# Designing a helical minibinder against a DUF3224 protein

The target is a DUF3224 domain-containing protein from Streptomycetaceae, and the sequence used here may be just one domain of it.

Target sequence: MNRHVTGTFTFASWEENTSAEAEGGAKLGRASVANTFTGAVEAAGAVEYALVYTSPTEGVFCGYEHLTGSVEGRAGAFVIEHRGRFSGDTVHCALTVVPGSGSGELAGITGGGSFIARQGEPTTTYALDYHLG

The site is a stretch of strands bordered by loops, with aromatic side chains among polar and charged ones. The binder has 70 residues and meets it with two helices and an N-terminal loop.

Starting binder: NNNKSREQVMANVRELLEFIMKIQAQIEEIEEKLADPGISPEERKSLEQALTQSQIWLARLYQQLGEELQ

Here is the predicted structure of the unmutated complex.
Amino acid sequence: MNRHVTGTFTFASWEENTSAEAEGGAKLGRASVANTFTGAVEAAGAVEYALVYTSPTEGVFCGYEHLTGSVEGRAGAFVIEHRGRFSGDTVHCALTVVPGSGSGELAGITGGGSFIARQGEPTTTYALDYHLG
Amino acid sequence: NNNKSREQVMANVRELLEFIMKIQAQIEEIEEKLADPGISPEERKSLEQALTQSQIWLARLYQQLGEELQ
């Protein structure tokens, strides 16, 4: 069964540290972020990011988010890969469900999606295309 | 980084200050909306979430600014 769904998330905490700084160039960081998802996905998310700053407000990132809760009423957990970039106040992120990460009623979940986040907006809208069964 | 050029430091500082000013303006706008006694509980929660996120962003930018000035 293939589904296209939407919802929102917001972060409740964001802890970030610089891991390394290249001479004359990019800065490597890491962040731990707690998210709350609502809508088609109702879940608590915990994401660990690796970040590369090419300037103070420009860069790229990747990470993995463990989600615990439900997708359209199916209870379980799964992991989503984040891969994206930030520029000024805007973030673009592609999402990929990690195959094999699903549990409970979400066992076997696959899919992908995206979000665009802007600083100053109360929540971030996500889109997810997923398959079960 | 002891080898950063003065030019790179000044460019980074300028970029950070411009973004900090933008975030500060957004915070002022959110605070003005929160001062309206007529907003609904749902709207108040949404604005408080936006305020918290903006304050976290601002703190991150000040941390980066401090690192540039070391």
């Amino acid at each position: 069964m293939n589904r296209h769904v939407t919802g929102t998330f917001t972060f409740a905490s964001w802890e970030e540290n610089t891991s390394a700084e290249a001479e004359g160039g990019a800065k490597l960081g890491r962040a731990s972020v707690a998210n709350t998802f609502t809508g088609a996905v109702e879940a608590a998310g915990a994401v660990e990011y690796a970040l590369v700053y090419t300037s103070p407000t420009e860069g790229v990132f990747c990470g993995y988010e463990h989600l615990t809760g439900s997708v359209e009423g199916r209870a379980g957990a799964f992991v989503i890969e984040h891969r994206g970039r930030f520029s000024g106040d805007t973030v673009h992120c592609a999402l990929t469900v990690v195959p094999g990460s699903g549990s409970g009623e979400l066992a076997g979940i696959t899919g992908g999606g995206s979000f665009i986040a802007r600083q100053g907006e109360p929540t971030t809208t996500y889109a997810l295309d997923y398959h079960l069964g | 980084n002891n080898n950063k050029s003065r030019e790179q430091v000044m460019a980074n500082v300028r970029e950070l200050l411009e973004f900090i000013m933008k975030i500060q303006a957004q915070i002022e706008e959110i605070e003005e909306k929160l001062a309206d006694p007529g907003i609904s509980p749902e709207e108040r929660k949404s604005l408080e979430q936006a305020l918290t996120q903006s304050q976290i962003w601002l703190a991150r930018l000040y941390q980066q600014l401090g690192e540039e000035l070391q």

Every structure and binding outcome here comes from computation, with no measurement behind it. Each variant is made from the best design so far, the incumbent, and compared with it. All mutations are in the binder and come in pairs, which limits what can be pinned on either one.

## Helix 1 and its neighbours

The first variant combines N1->S, at a loop position with no lasting target contact, and S54->T, where the helix 2 serine hydrogen-bonds to target Q119. Predicted binding is essentially unchanged, so the starting design remains the incumbent. Threonine keeps a hydroxyl, but the variant's placement is too uncertain to say whether the bond survives.

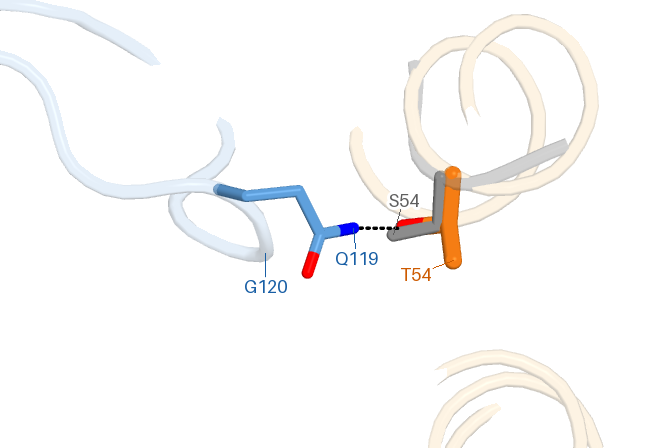
S54->T beside target Q119 and G120, with the old side chain gray, the new one orange and target residues blue. Each close-up shows one of several predicted models, with close polar atoms joined by dashes; the text counts only contacts that most of the models share.

On helix 1, N12->Q lengthens a residue resting on target P56, while E15->I replaces a glutamate that hydrogen-bonds to target S55 and T57, close to the like charge of target E58. This variant ranks worse and has no reliable docked position. Isoleucine's side chain cannot hydrogen-bond, which may cost more than removing the repulsion gains.

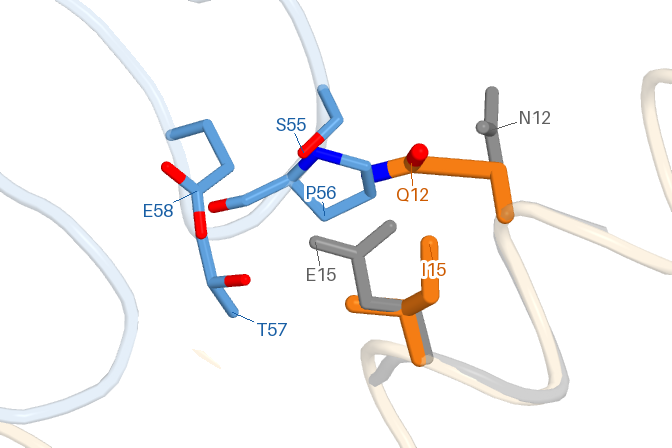
E15->I and N12->Q, laid onto the earlier design's pose, with target S55, P56, T57 and E58.

L16->F enlarges another residue lying against target P56. With it comes E67->S on helix 2, where the glutamate hydrogen-bonds to target T18 and forms a salt bridge with target K27. Predicted affinity decreases, and the binding mode is unresolved. Serine is short and uncharged, so it probably cannot replace those links, though phenylalanine may also crowd the proline.

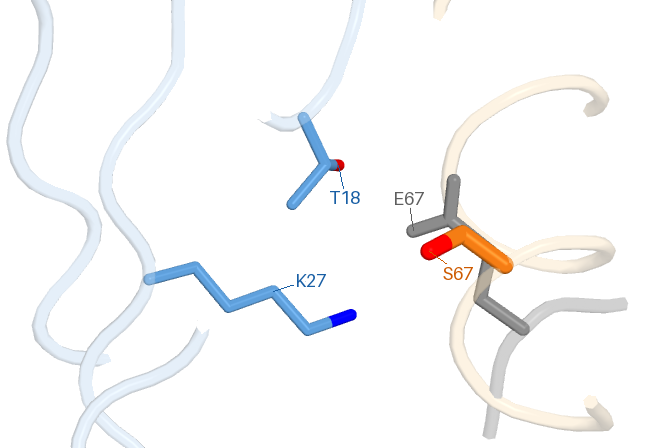
E67->S with target T18 and K27.

L16->V shrinks that same leucine at target P56, and A50->G removes the methyl group touching target P122. The pair scores below the incumbent, with no trustworthy placement. Both mutations reduce nonpolar surface, and glycine also tends to destabilize a helix.

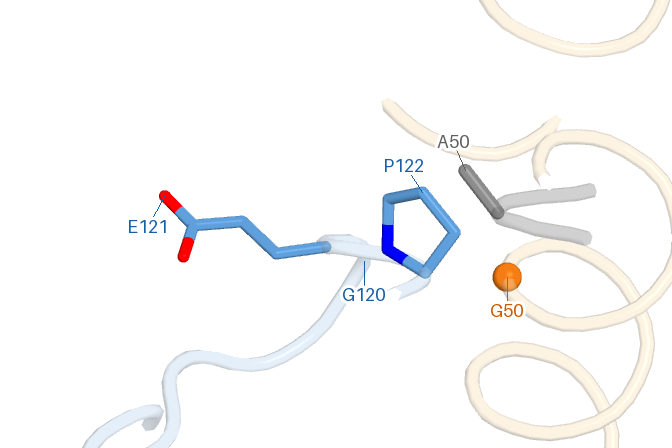
A50->G beside target G120, E121 and P122.

## The middle of helix 2 and the flanking charges

E15->R reverses the charge beside target S55, T57 and E58. R60->V replaces an arginine that lies against target W14, forms a salt bridge with target E16 and hydrogen-bonds to target Y53. Together they are predicted to impair binding, and the model cannot settle on an arrangement. Any attraction between the new arginine and target E58 seems insufficient to offset what is given up.

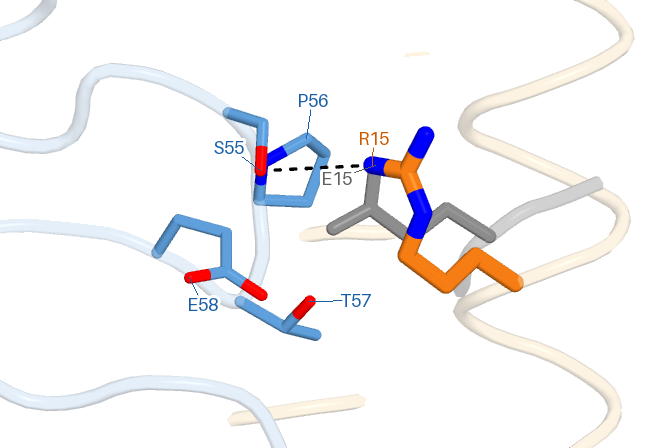
E15->R among target S55, P56, T57 and E58.

Next, W57->L exchanges the ring resting against target Q119 for a smaller side chain, and Q63->H alters a residue that only grazes target E16. The variant ranks worse, its docking uncertain. Losing tryptophan's broad surface is the likelier cause, since the glutamine makes so little contact.

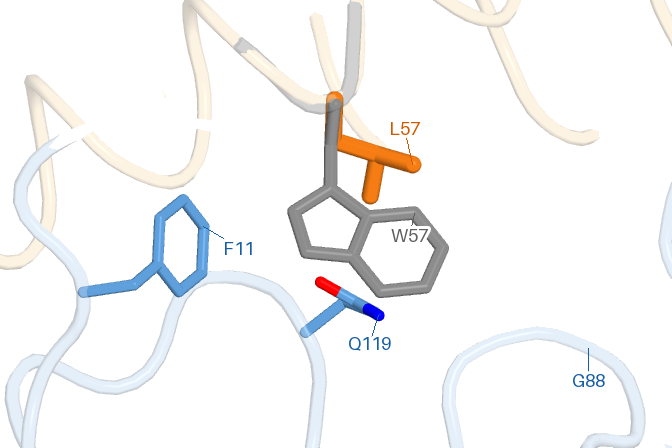
W57->L with target F11, G88 and Q119.

A50->W puts a large ring where alanine meets target P122, and I56->R puts a charge where isoleucine meets target F11. Predicted binding is reduced, with no dependable model of the complex. The ring may lack room, or arginine may suit the nonpolar patch poorly.

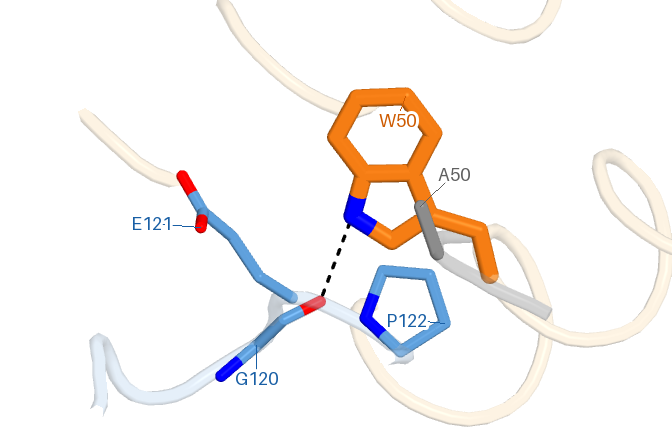
A50->W beside target G120, E121 and P122.

K4->I changes the loop lysine that forms a salt bridge with target E21, while R60->H shortens the arginine serving target W14, E16 and Y53. This variant scores below the incumbent and cannot be placed with confidence. Isoleucine is uncharged and histidine mostly neutral, so neither is likely to sustain a salt bridge.

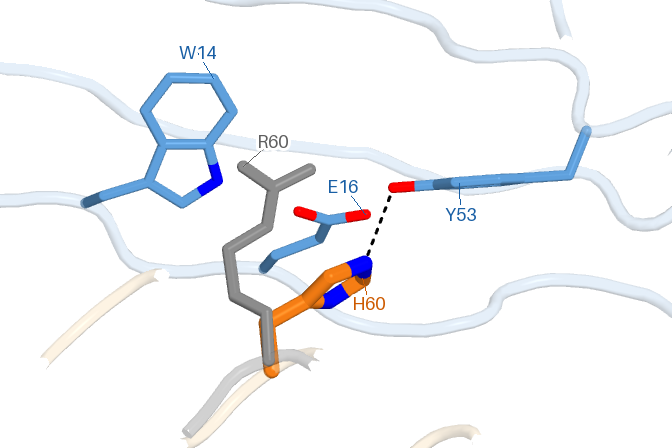
R60->H with target W14, E16 and Y53.

K22->N removes the charge paired with target D89, and A50->S adds a hydroxyl next to target P122. The ranking holds about level, and the incumbent stays. The new contacts cannot be read reliably, but the result suggests that this salt bridge is dispensable and that serine is small enough to fit.

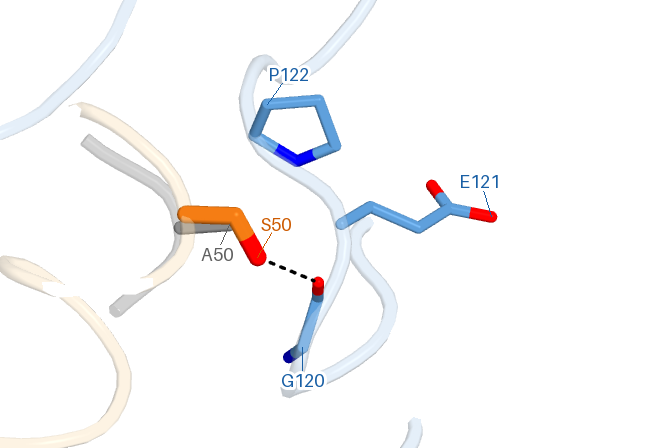
A50->S beside target G120, E121 and P122.

E15->Q neutralizes the glutamate bonded to target S55 and T57, and R60->K keeps a positive charge by target W14, E16 and Y53. Predicted affinity decreases, again without a well-defined complex. Chemical similarity does not guarantee the same role: lysine lacks arginine's flat, multi-donor head, and glutamine accepts hydrogen bonds less strongly than glutamate.

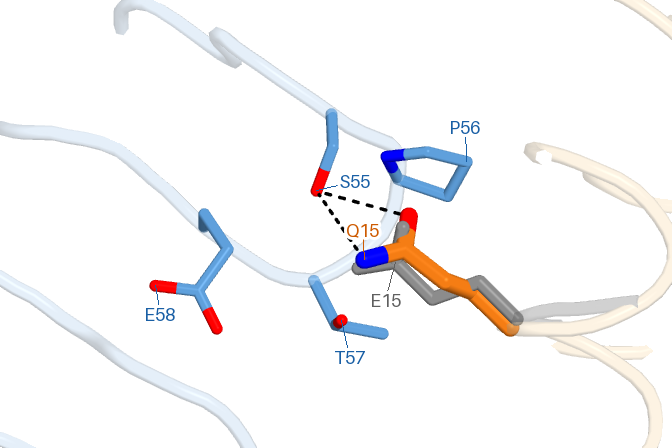
E15->Q among target S55, P56, T57 and E58.

## Helix 2 along the strands and the proline-bearing loop

Q49->L makes the residue against target T10 nonpolar, and Q64->N shortens one that brushes target K27, Y53 and P56. Predicted binding is improved, and both mutations pass into the new incumbent. L49 touches target T10 and P122, while N64 hydrogen-bonds to target K27. Elsewhere, binder Q26 gains a bond to target Q119, and binder Q53 packs against target P122 and bonds to its backbone. Binder E15 loses its bonds to target S55 and the T57 backbone, and binder S54 its bond to target Q119. Added nonpolar contact and a better-placed amide could each contribute.

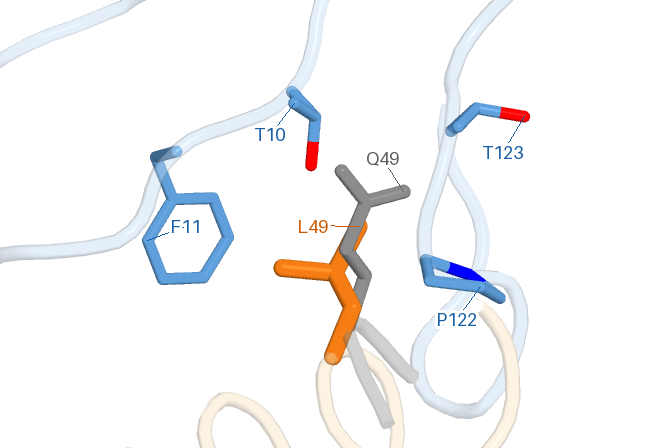
Q49->L with target T10, F11, P122 and T123.

I23->M changes the helix 1 residue against target Q119, and R60->E reverses the charge facing target W14, E16 and Y53. The variant ranks worse than the new incumbent, and its position is unclear. Glutamate would be expected to repel target E16. Four different replacements of binder R60 have now accompanied a decline, although each had a companion mutation.

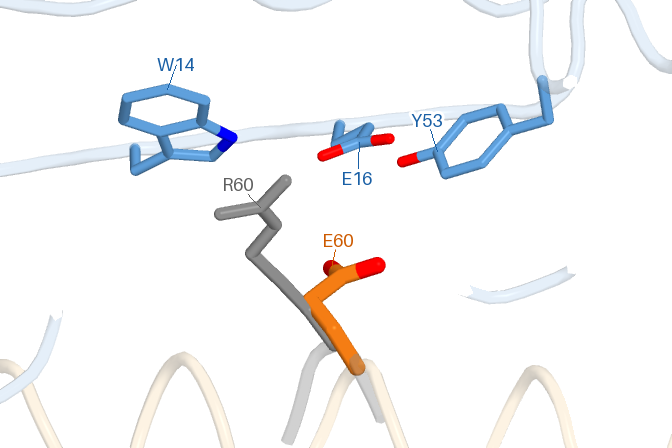
R60->E with target W14, E16 and Y53.

N3->G trims a loop residue that has no persistent contact in the incumbent. Q53->N shortens a glutamine that hydrogen-bonds to target T10 and to the backbones of target F11 and P122, also packing against the latter two. This variant scores far above the incumbent and replaces it, with both mutations kept. G3 only skims target E23 and G24, whereas N53 now lies against target G120 and bonds to its backbone. Binder S54 regains its bond to target Q119, and binder W57 reaches target V91. The shorter amide may let helix 2 sit more snugly, though a more flexible N-terminal loop could also help.

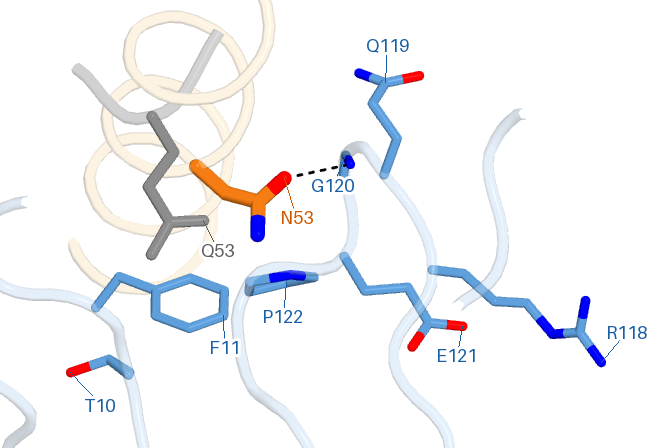
Q53->N with target T10, F11 and the stretch from R118 to P122.

## The rim of the interface

Q63->R replaces a glutamine now bonded to the backbone of target E16, and E68->F replaces a glutamate in faint contact with target P56. Predicted binding is reduced. R63 keeps the backbone bond, F68 rests on target P56, and binder N64 gains contact with target Y53, but binder E15 loses its bond to target T57. That loss may matter, though the contacts do not clearly explain the decline.

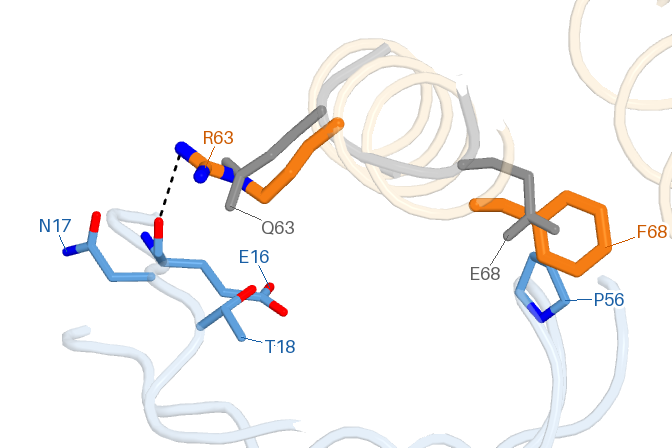
Q63->R and E68->F with target E16, N17, T18 and P56.

N12->D adds a charge against target P56, paired with A50->S at target P122. Predicted affinity stays about the same, and neither mutation is retained. D12 still touches the proline, and binder E68 now packs there too. S50 trades its packing for a bond to the backbone of target G120, apparently an even exchange.

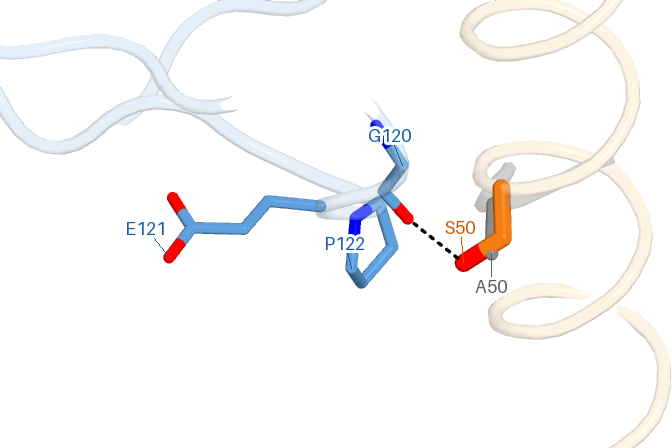
A50->S near target G120, E121 and P122.

A50->S, beside target P122, is then combined with N2->K. This loop asparagine hydrogen-bonds to target E21 and makes a backbone-to-backbone bond with target G24. The variant ranks alongside the incumbent, which stays in place. S50 again bonds to the target G120 backbone, and K2 keeps the backbone link but merely packs against target E21. That link needs no particular side chain, which may explain the tolerance.

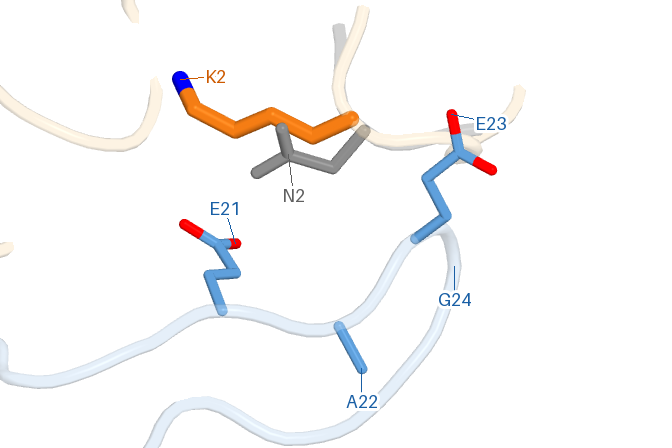
N2->K with target E21, A22, E23 and G24.

## Helix 2 against the target's G120 loop

N53->Q restores the longer amide where asparagine bonds to target G120, and S54->P replaces the serine bonded to target Q119. Predicted affinity decreases sharply, and no credible placement emerges. Proline lacks both a hydroxyl and the backbone NH that a helix relies on, so this is not a clean test of amide length.

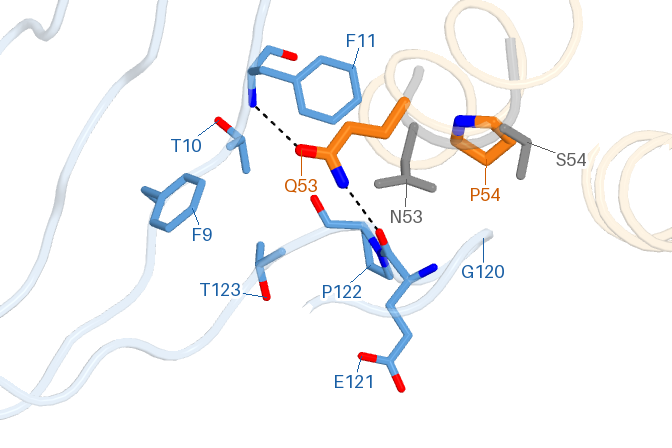
N53->Q and S54->P with target F9 to F11 and G120 to T123.

N53->L swaps the amide at target G120 for a nonpolar group of similar size, while Q63->K replaces the glutamine bonded to the target E16 backbone. The variant ranks far worse, with its binding mode undetermined. Leucine's side chain cannot bond to the target backbone, which is a plausible cause, but the lysine may share the blame.

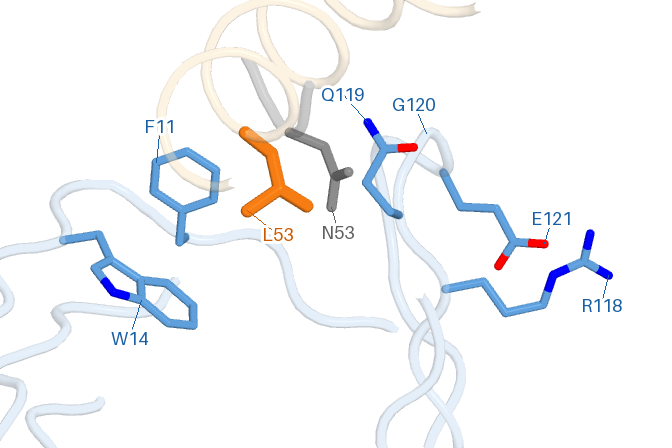
N53->L with target F11, W14 and R118 to E121.

A50->Y enlarges the alanine against target P122, and I56->M changes the isoleucine now touching target F11 and W14. The pair is predicted to impair binding severely. Y50 packs against target G120 and P122 and bonds to the G120 backbone, while M56 adds contact with target S13. However, binder N53 stops packing against target G120, and binder S54 loses its bond to target Q119. The bulkier side chains may be propping the helix away from the loop, so new contacts need not mean a better fit.

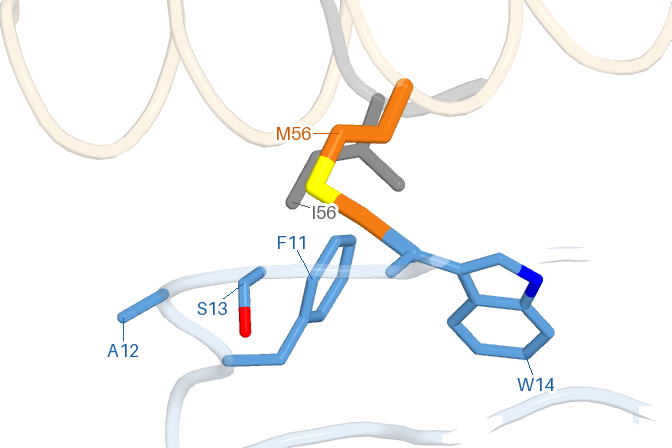
I56->M with target F11, A12, S13 and W14.

## What this target wants from a binder

The best design carries N3->G, Q49->L, Q53->N and Q64->N. It ranks far better than the start, and its interface is predicted with confidence.

Final binder: NNGKSREQVMANVRELLEFIMKIQAQIEEIEEKLADPGISPEERKSLELALTNSQIWLARLYQNLGEELQ

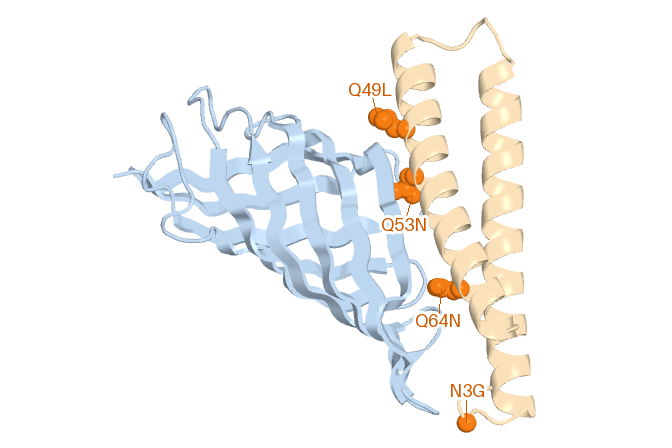
The final complex, with the target pale blue, the binder pale orange and side chains that differ from the start shown as orange spheres.

The predictions favor a helix fitted closely against target Q119 to P122. On the binder, that means nonpolar L49, a small alanine or serine at position 50, a short amide at 53 for the target G120 backbone, and a hydroxyl at 54. Binder I56 covers target F11 and W14, and binder W57 spreads over target D89, V91 and Q119.

Further along, the predictions favor keeping binder R60 for target W14, E16 and Y53, with binder N64 and E67 meeting target K27. On helix 1, they favor glutamate at 15 for target T57 and leucine at 16 for target P56. The binder's positions 1, 2, 12 and 22 appear more forgiving.

The changes to avoid are glycine or large rings at binder position 50, leucine at 53, proline at 54, and replacements of the binder's E15, L16, I56, W57, R60 or E67. Because the mutations come in pairs, each preference is an inference, best supported where several variants agree, as at positions 15, 50 and 60.